# Editing a nanobody against a ClpS core domain

The target is an adaptor protein ClpS core domain-containing protein from the Cyanobacteriota/Melainabacteria group, possibly just one domain of it: MSQEILEKTPDSAETKPYPNYRVLLLSDNHNTFEHIETCLTKHVPGMSRDKAHQLALKVRNDGVAVVWVGPKEVAEMYYELLKSEGLTVTIEPDI

The starting binder is a 113-residue nanobody (VHH): EVQLVESGGGVVQPGGSLRLSCVASRIDVSGHTMAWYRQTPGNQRDWLATILVSGLTNYADSVKGRFTVSRDNAKNTVYLQMNSLRPEDTALYYCRDINDDYWGQGTLVTVSS

A model of the two together, with the target as the first chain:
Amino acid sequence: MSQEILEKTPDSAETKPYPNYRVLLLSDNHNTFEHIETCLTKHVPGMSRDKAHQLALKVRNDGVAVVWVGPKEVAEMYYELLKSEGLTVTIEPDI
Amino acid sequence: EVQLVESGGGVVQPGGSLRLSCVASRIDVSGHTMAWYRQTPGNQRDWLATILVSGLTNYADSVKGRFTVSRDNAKNTVYLQMNSLRPEDTALYYCRDINDDYWGQGTLVTVSS
């Protein structure tokens, strides 16, 4: 399936093979900003400390932040890595 | 364009309950992350509760156990059930579409005896 299908409207989704997935970080009462920022910079490619700090603030301020978007299998990998660090995470289709 | 209209605010005694409604137009709330905030004079808006597309919810510590966010997709409406209200819950309450960063106009809740 072509990359063009990933850019089309839902009406052309008869065989939409590869929706992206969002890895979501959720607020909780047991992870410090320091731990969140360390885990994001360690595991998420291209994650600067400044960006990780802004995501931690977004989680506090909005209850949720998107920390990665991409193919399902890769999103599942980052989900498992971040979950293994004790972060409160989930994934869902980016539709 | 997108409109979010909050309602259900009013005056209530401490320990009372209110249910706020946020009716959306021009978006389907089922496909958006929606949230509630409140604001007192001279302060920034404080986040209270978020409901994800999946239906998963998350709450600020100050309201956890007392407030419940929910959604009725058939009515295109997001709710905030507020129980065990306290005088410090007095504020202007806002609904927000986090995906597109739209805000409602707010509905006033006053908790006083």

The site spans a set of target strands carrying hydrophobic L24, L26, V64 and V66 alongside R22, T90 and E92. Beside them lie a helical stretch, R60 to D62, and the loop residues S27, N29, G63 and I95. Every structure and binding effect here was inferred by computation, not observed.

At the start, target D62 formed a salt bridge with binder R96 and hydrogen bonds with binder Y37, W47 and T50, the last two through its backbone. Binder L52 rested on target L24, and binder N58 hydrogen-bonded to the backbone of target S27 and G63.

Numbering is sequential along each chain rather than by an antibody scheme. All edits were in the binder, and each candidate was built from and compared with the parent, the best design up to that point.

## 1. Position 52 in CDR2

L to K at position 52 was a predicted loss for binding. The leucine had packed against target L24, whereas the lysine formed a salt bridge with target E37 in a different binding pose. A charged side chain probably suited the hydrophobic spot poorly, and the new ion pair did not compensate. The starting design remained the parent.

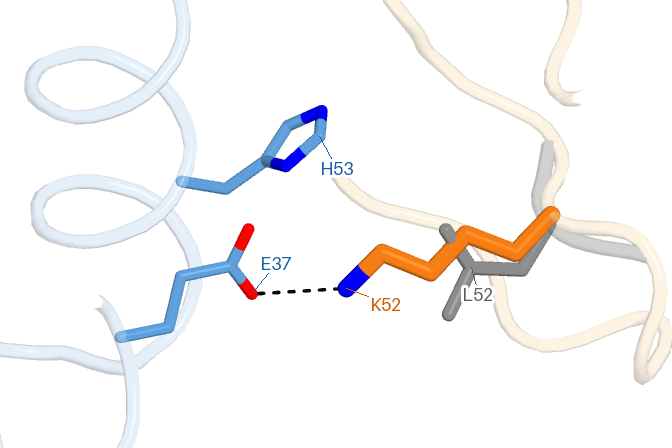
L to K at position 52 with target E37 and H53, the old binder laid onto the new pose (old side chain gray, new one orange, target residues blue). Throughout, dashed lines are the polar contacts of just the one model drawn; the text goes by what most predictions agree on, which may be fewer bonds.

## 2. Position 99 in CDR3

When N to L at position 99 was modeled, the stability of the complex was essentially unaffected. The asparagine had only grazed target R22, and the leucine packed against it. Arginine's long stem can accommodate a nonpolar neighbor, but that contact apparently added little here. The edit was not kept.

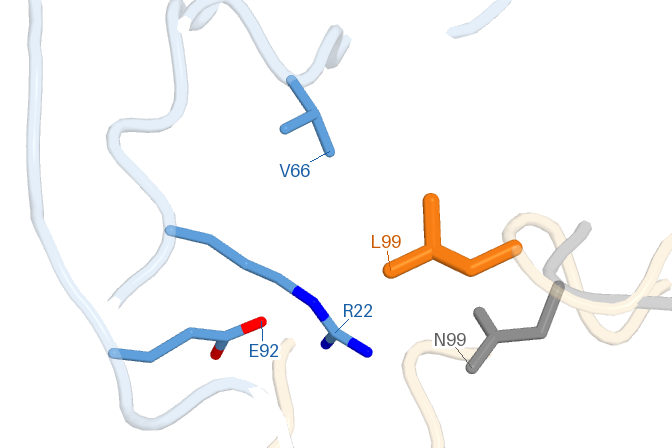
N to L at position 99, with target R22, V66 and E92.

## 3. Position 96 in CDR3

With R to L at position 96, predicted binding got much worse. The arginine had formed the salt bridge to target D62, and without it no reliable pose emerged. Leucine cannot balance a carboxylate, which suggests that the ion pair helped hold the nanobody in place. R96 stayed.

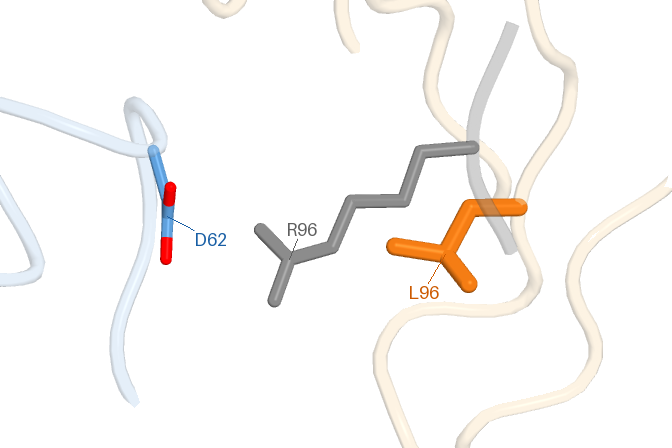
R to L at position 96, with target D62.

## 4. Position 53 in CDR2

Applied to the parent, V to E at position 53 was computed to be roughly binding-neutral. The valine had brushed target R22 and E92. The glutamate made a salt bridge with R22 but also sat near the like charge of E92, so attraction and repulsion may have canceled.

New hydrogen bonds from binder S54 to target E92, and from binder Y37 to the backbone of target N61, did not tip the balance. The parent was unchanged.

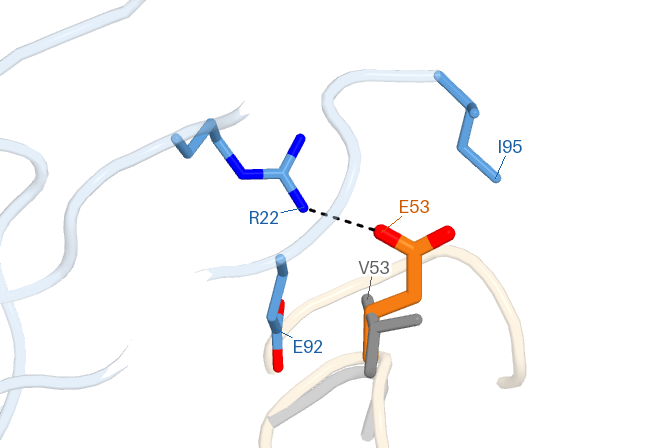
V to E at position 53, with target R22, E92 and I95.

## 5. Position 33 in CDR1

T to I at position 33 was a predicted gain for binding. The threonine had scarcely reached target V64, while the isoleucine packed against target L24. Both residues are beta-branched, but isoleucine is longer and has no hydroxyl, which likely made it a better partner for the hydrophobic strand surface. This candidate became the parent.

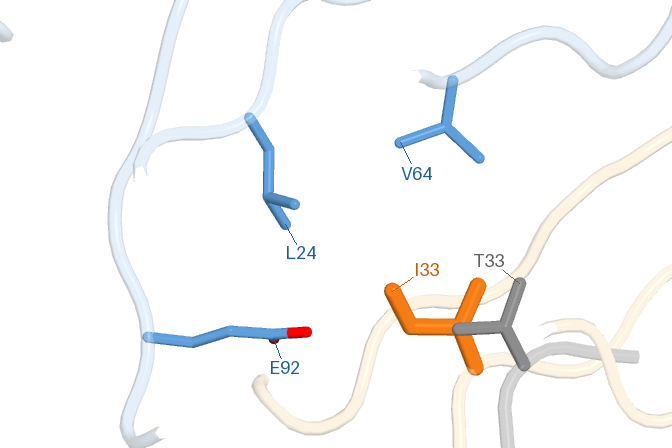
T to I at position 33, with target L24, V64 and E92.

## 6. Position 54 in CDR2

When S to F at position 54 was modeled, the complex was about as stable as before. The serine had made only glancing contact with target E92. The phenylalanine packed against target E92 and P93 and made a backbone hydrogen bond to E92. These contacts do not explain the lack of improvement, and the edit was dropped.

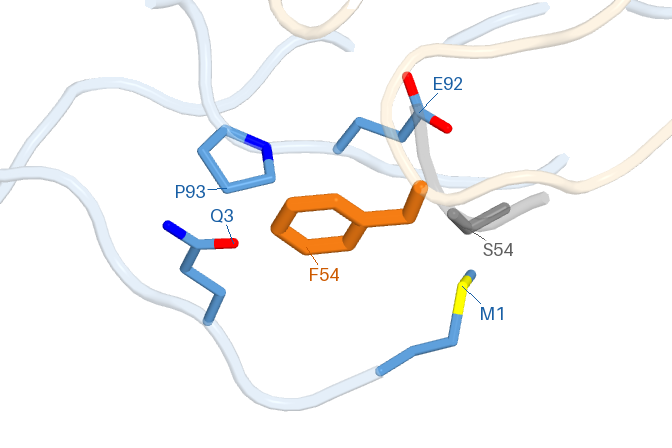
S to F at position 54, with target E92 and P93.

## 7. Positions 31 and 52 in CDR1 and CDR2

With G to W at position 31 and L to K at position 52 together, predicted binding got far worse. In the parent, the glycine had no consistent target contact, and the leucine lay against target L24 and L26. The candidate had no dependable pose.

The lysine had already been unfavorable alone, making it a reasonable suspect, but the bulky tryptophan's share could not be separated out. Neither edit was kept.

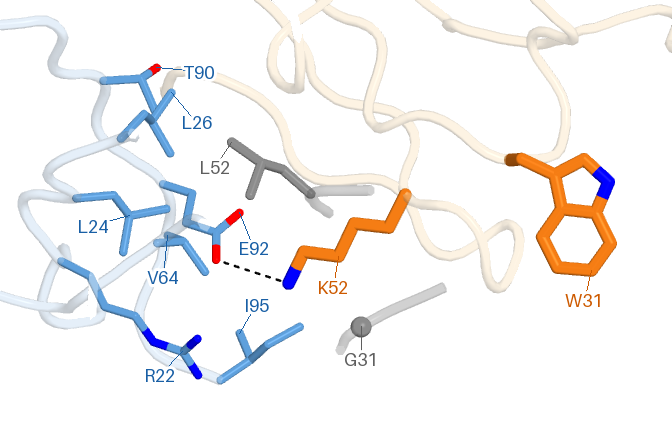
G to W at position 31 and L to K at position 52, with target residues including L24, L26, E92 and I95.

## 8. Positions 50 and 96 in CDR2 and CDR3

Applied together, T to H at position 50 and R to N at position 96 strongly disfavored binding in the model. Both original residues had engaged target D62, the threonine through a hydrogen bond to its backbone and the arginine through the salt bridge. No convincing pose remained.

Losing the positive charge would fit candidate 3, though the histidine may also have crowded the site. Both edits were discarded.

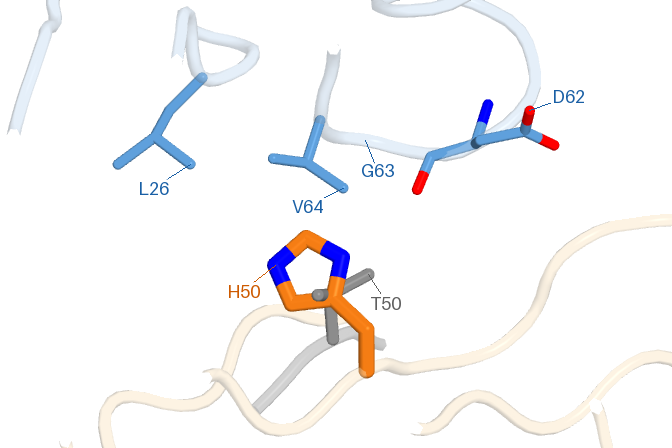
T to H at position 50, with target L26, D62, G63 and V64.

## 9. Position 54 in CDR2

S to I at position 54 was a computed gain for binding. Where serine had hardly met target E92, isoleucine packed against it and made a backbone hydrogen bond to it. Phenylalanine had done both without benefit, so the contacts alone do not account for the gain, and side-chain shape may have mattered. The new parent carried I33 and I54.

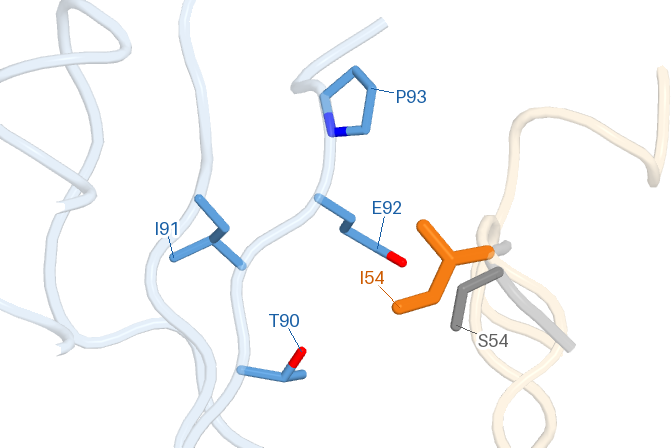
S to I at position 54, with target T90, I91, E92 and P93.

## 10. Position 54 in CDR2

When I to M at position 54 was modeled, the complex was largely unaffected. Methionine preserved the packing and backbone hydrogen bond with target E92 and also reached target P93, while binder I33 lost its contact with target L24. Those changes may have offset each other. Methionine's tolerance suggested that branching was not essential here, but I54 stayed.

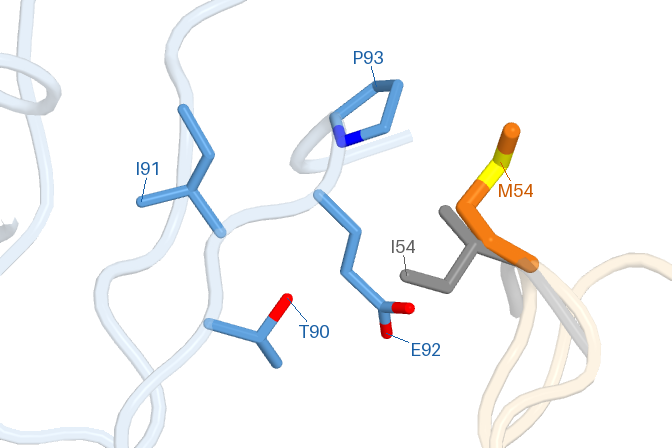
I to M at position 54, with target T90, I91, E92 and P93.

## 11. Position 52 in CDR2

As for L to Q at position 52, expected binding got much worse. Leucine had covered target L24 and L26. Glutamine kept the L24 contact and hydrogen-bonded to target T90, but no longer packed on L26. Binder N58 also lost its hydrogen bond to the backbone of target S27.

As with lysine, a new polar interaction seemed a poor trade for hydrophobic coverage. L52 was retained.

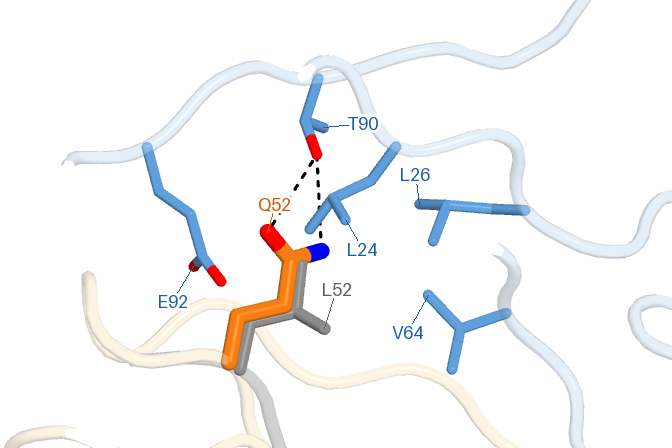
L to Q at position 52, with target L24, L26 and T90.

## 12. Position 96 in CDR3

Applied to the parent, R to F at position 96 was predicted to disfavor binding heavily. The arginine had paired with target D62, despite lying near the positive charge of target K58. Phenylalanine made no lasting target contact, although binder Y37 now packed against D62. The salt bridge was apparently worth much more than relief from that repulsion, and R96 stayed.

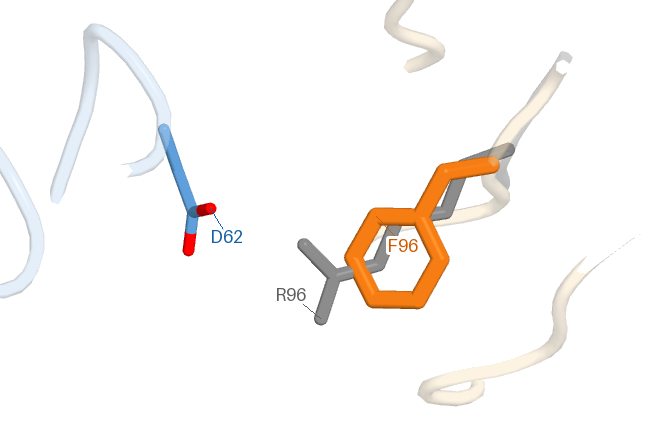
R to F at position 96, with target D62.

## 13. Position 56 in CDR2

L to Y at position 56 was a modeled loss for binding. Tyrosine packed against target L26, which the leucine had only skimmed, but binder D61 lost its hydrogen bond to target N29. The larger ring may have shifted the binder enough to cost more than it added. The edit was not kept.

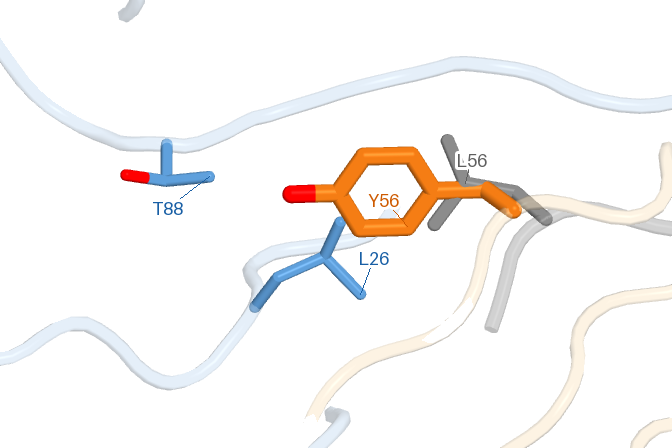
L to Y at position 56, with target L26 and T88.

## 14. Position 99 in CDR3

When N to L at position 99 was modeled on the parent carrying I33 and I54, the complex was stabilized. Asparagine had only grazed target R22, while leucine packed against both R22 and target V66.

The same edit had been about neutral in candidate 2, where it packed on R22 alone. The intervening edits may have positioned the leucine to reach the hydrophobic valine. L99 joined the parent.

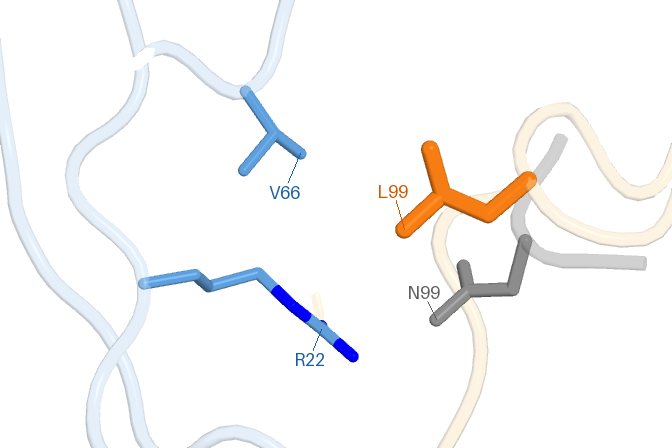
N to L at position 99, with target R22 and V66.

## 15. Positions 33 and 99 in CDR1 and CDR3

With I to Q at position 33 and L to Y at position 99, computed binding got far worse. The isoleucine had packed against target L24 and E92, and the leucine against target R22 and V66. The candidate yielded no trustworthy pose. Added polarity at 33, added bulk at 99, or both could have been responsible. The parent stood.

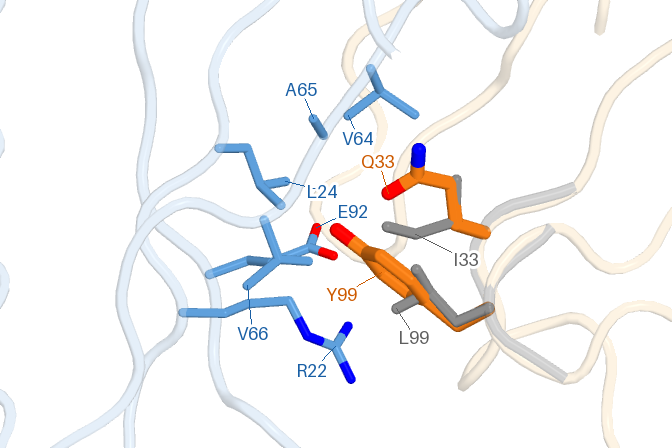
I to Q at position 33 and L to Y at position 99, laid onto the parent's pose, with target R22, L24, V66 and E92.

## 16. Position 50 in CDR2

Applied to the parent, T to P at position 50 was about binding-neutral in the prediction. Proline gave up threonine's hydrogen bond to the backbone of target D62 and packed against target V64 instead. Binder W47 switched its hydrogen bond from the backbone of target D62 to that of R60, while binder I33 and L52 lost their packing on target E92 and L26, respectively.

The threonine's hydrogen bond therefore seemed replaceable, but with no clear gain, T50 stayed.

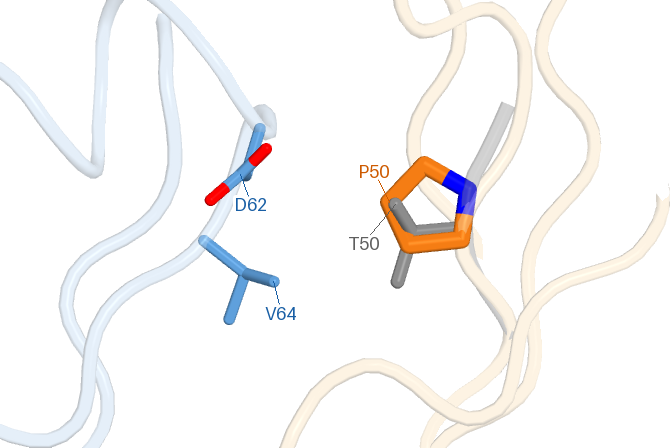
T to P at position 50, with target D62 and V64.

## 17. Positions 31 and 58 in CDR1 and CDR2

G to L at position 31, together with N to I at position 58, was a predicted gain for binding. L31 packed against target I95, which glycine had hardly reached. I58 packed against target L26, replacing asparagine's hydrogen bond to the backbone of target S27. Binder I98 lost its contact with target V64.

Both edits placed aliphatic side chains against hydrophobic target residues, a plausible source of the gain, though neither was tested alone. Both went into the parent.

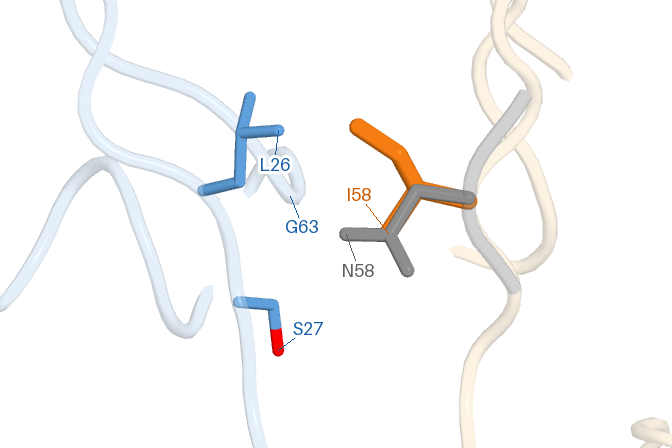
N to I at position 58, with target L26, S27 and G63.

## 18. Position 99 in CDR3

When L to W at position 99 was modeled, the complex was strongly destabilized. Tryptophan packed against target R22 and V66 just as leucine had, but binder I33 lost its packing on target L24, and binder I54 lost its packing on target E92. Binder R96 also came close to the like-charged target K58. The large ring probably disturbed the fit across the interface, and L99 stayed.

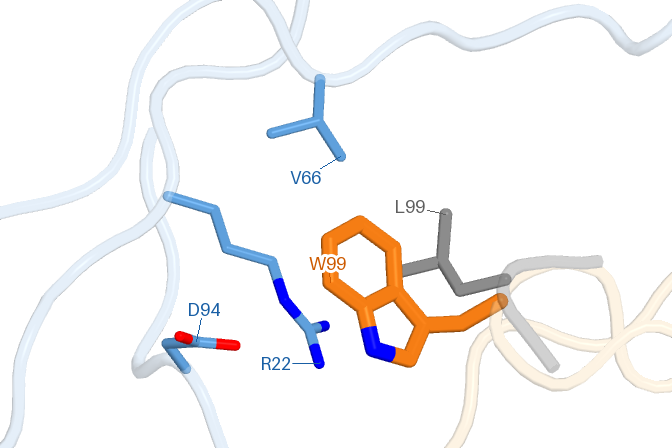
L to W at position 99, with target R22, V66 and D94.

## The final design

The best design overall was candidate 17: EVQLVESGGGVVQPGGSLRLSCVASRIDVSLHIMAWYRQTPGNQRDWLATILVIGLTIYADSVKGRFTVSRDNAKNTVYLQMNSLRPEDTALYYCRDILDDYWGQGTLVTVSS

It differed from the start by L31, I33, I54, I58 and L99. It was predicted to bind far better, with a confidently modeled interface.

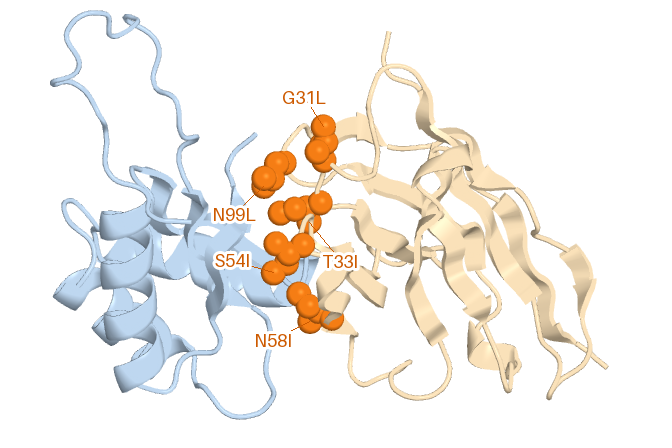
The whole final complex, with the target pale blue, the binder pale orange and the side chains that differ from the start as orange spheres.

## What this target wants

The predictions favor a charged anchor beside a broad patch of aliphatic packing. The anchor is binder R96 paired with target D62, supported by hydrogen bonds from binder Y37, W47 and T50. Every candidate lacking that arginine fared far worse, whereas position 50 tolerated proline.

Across the strands, the models favor medium-sized hydrophobic side chains: binder I33 on target L24, L52 on target L24 and L26, and L99 on target R22 and V66. Binder I54 packs and makes a backbone hydrogen bond at target E92, with methionine about as good. Binder L31 on target I95 and I58 on target L26 are supported only as a pair.

The predictions argue against removing the charge at binder position 96, putting lysine or glutamine at 52, or adding the bulk of tyrosine at 56 or tryptophan at 99. They also give little reason to chase extra salt bridges, since those introduced at 52 and 53 brought no computed gain.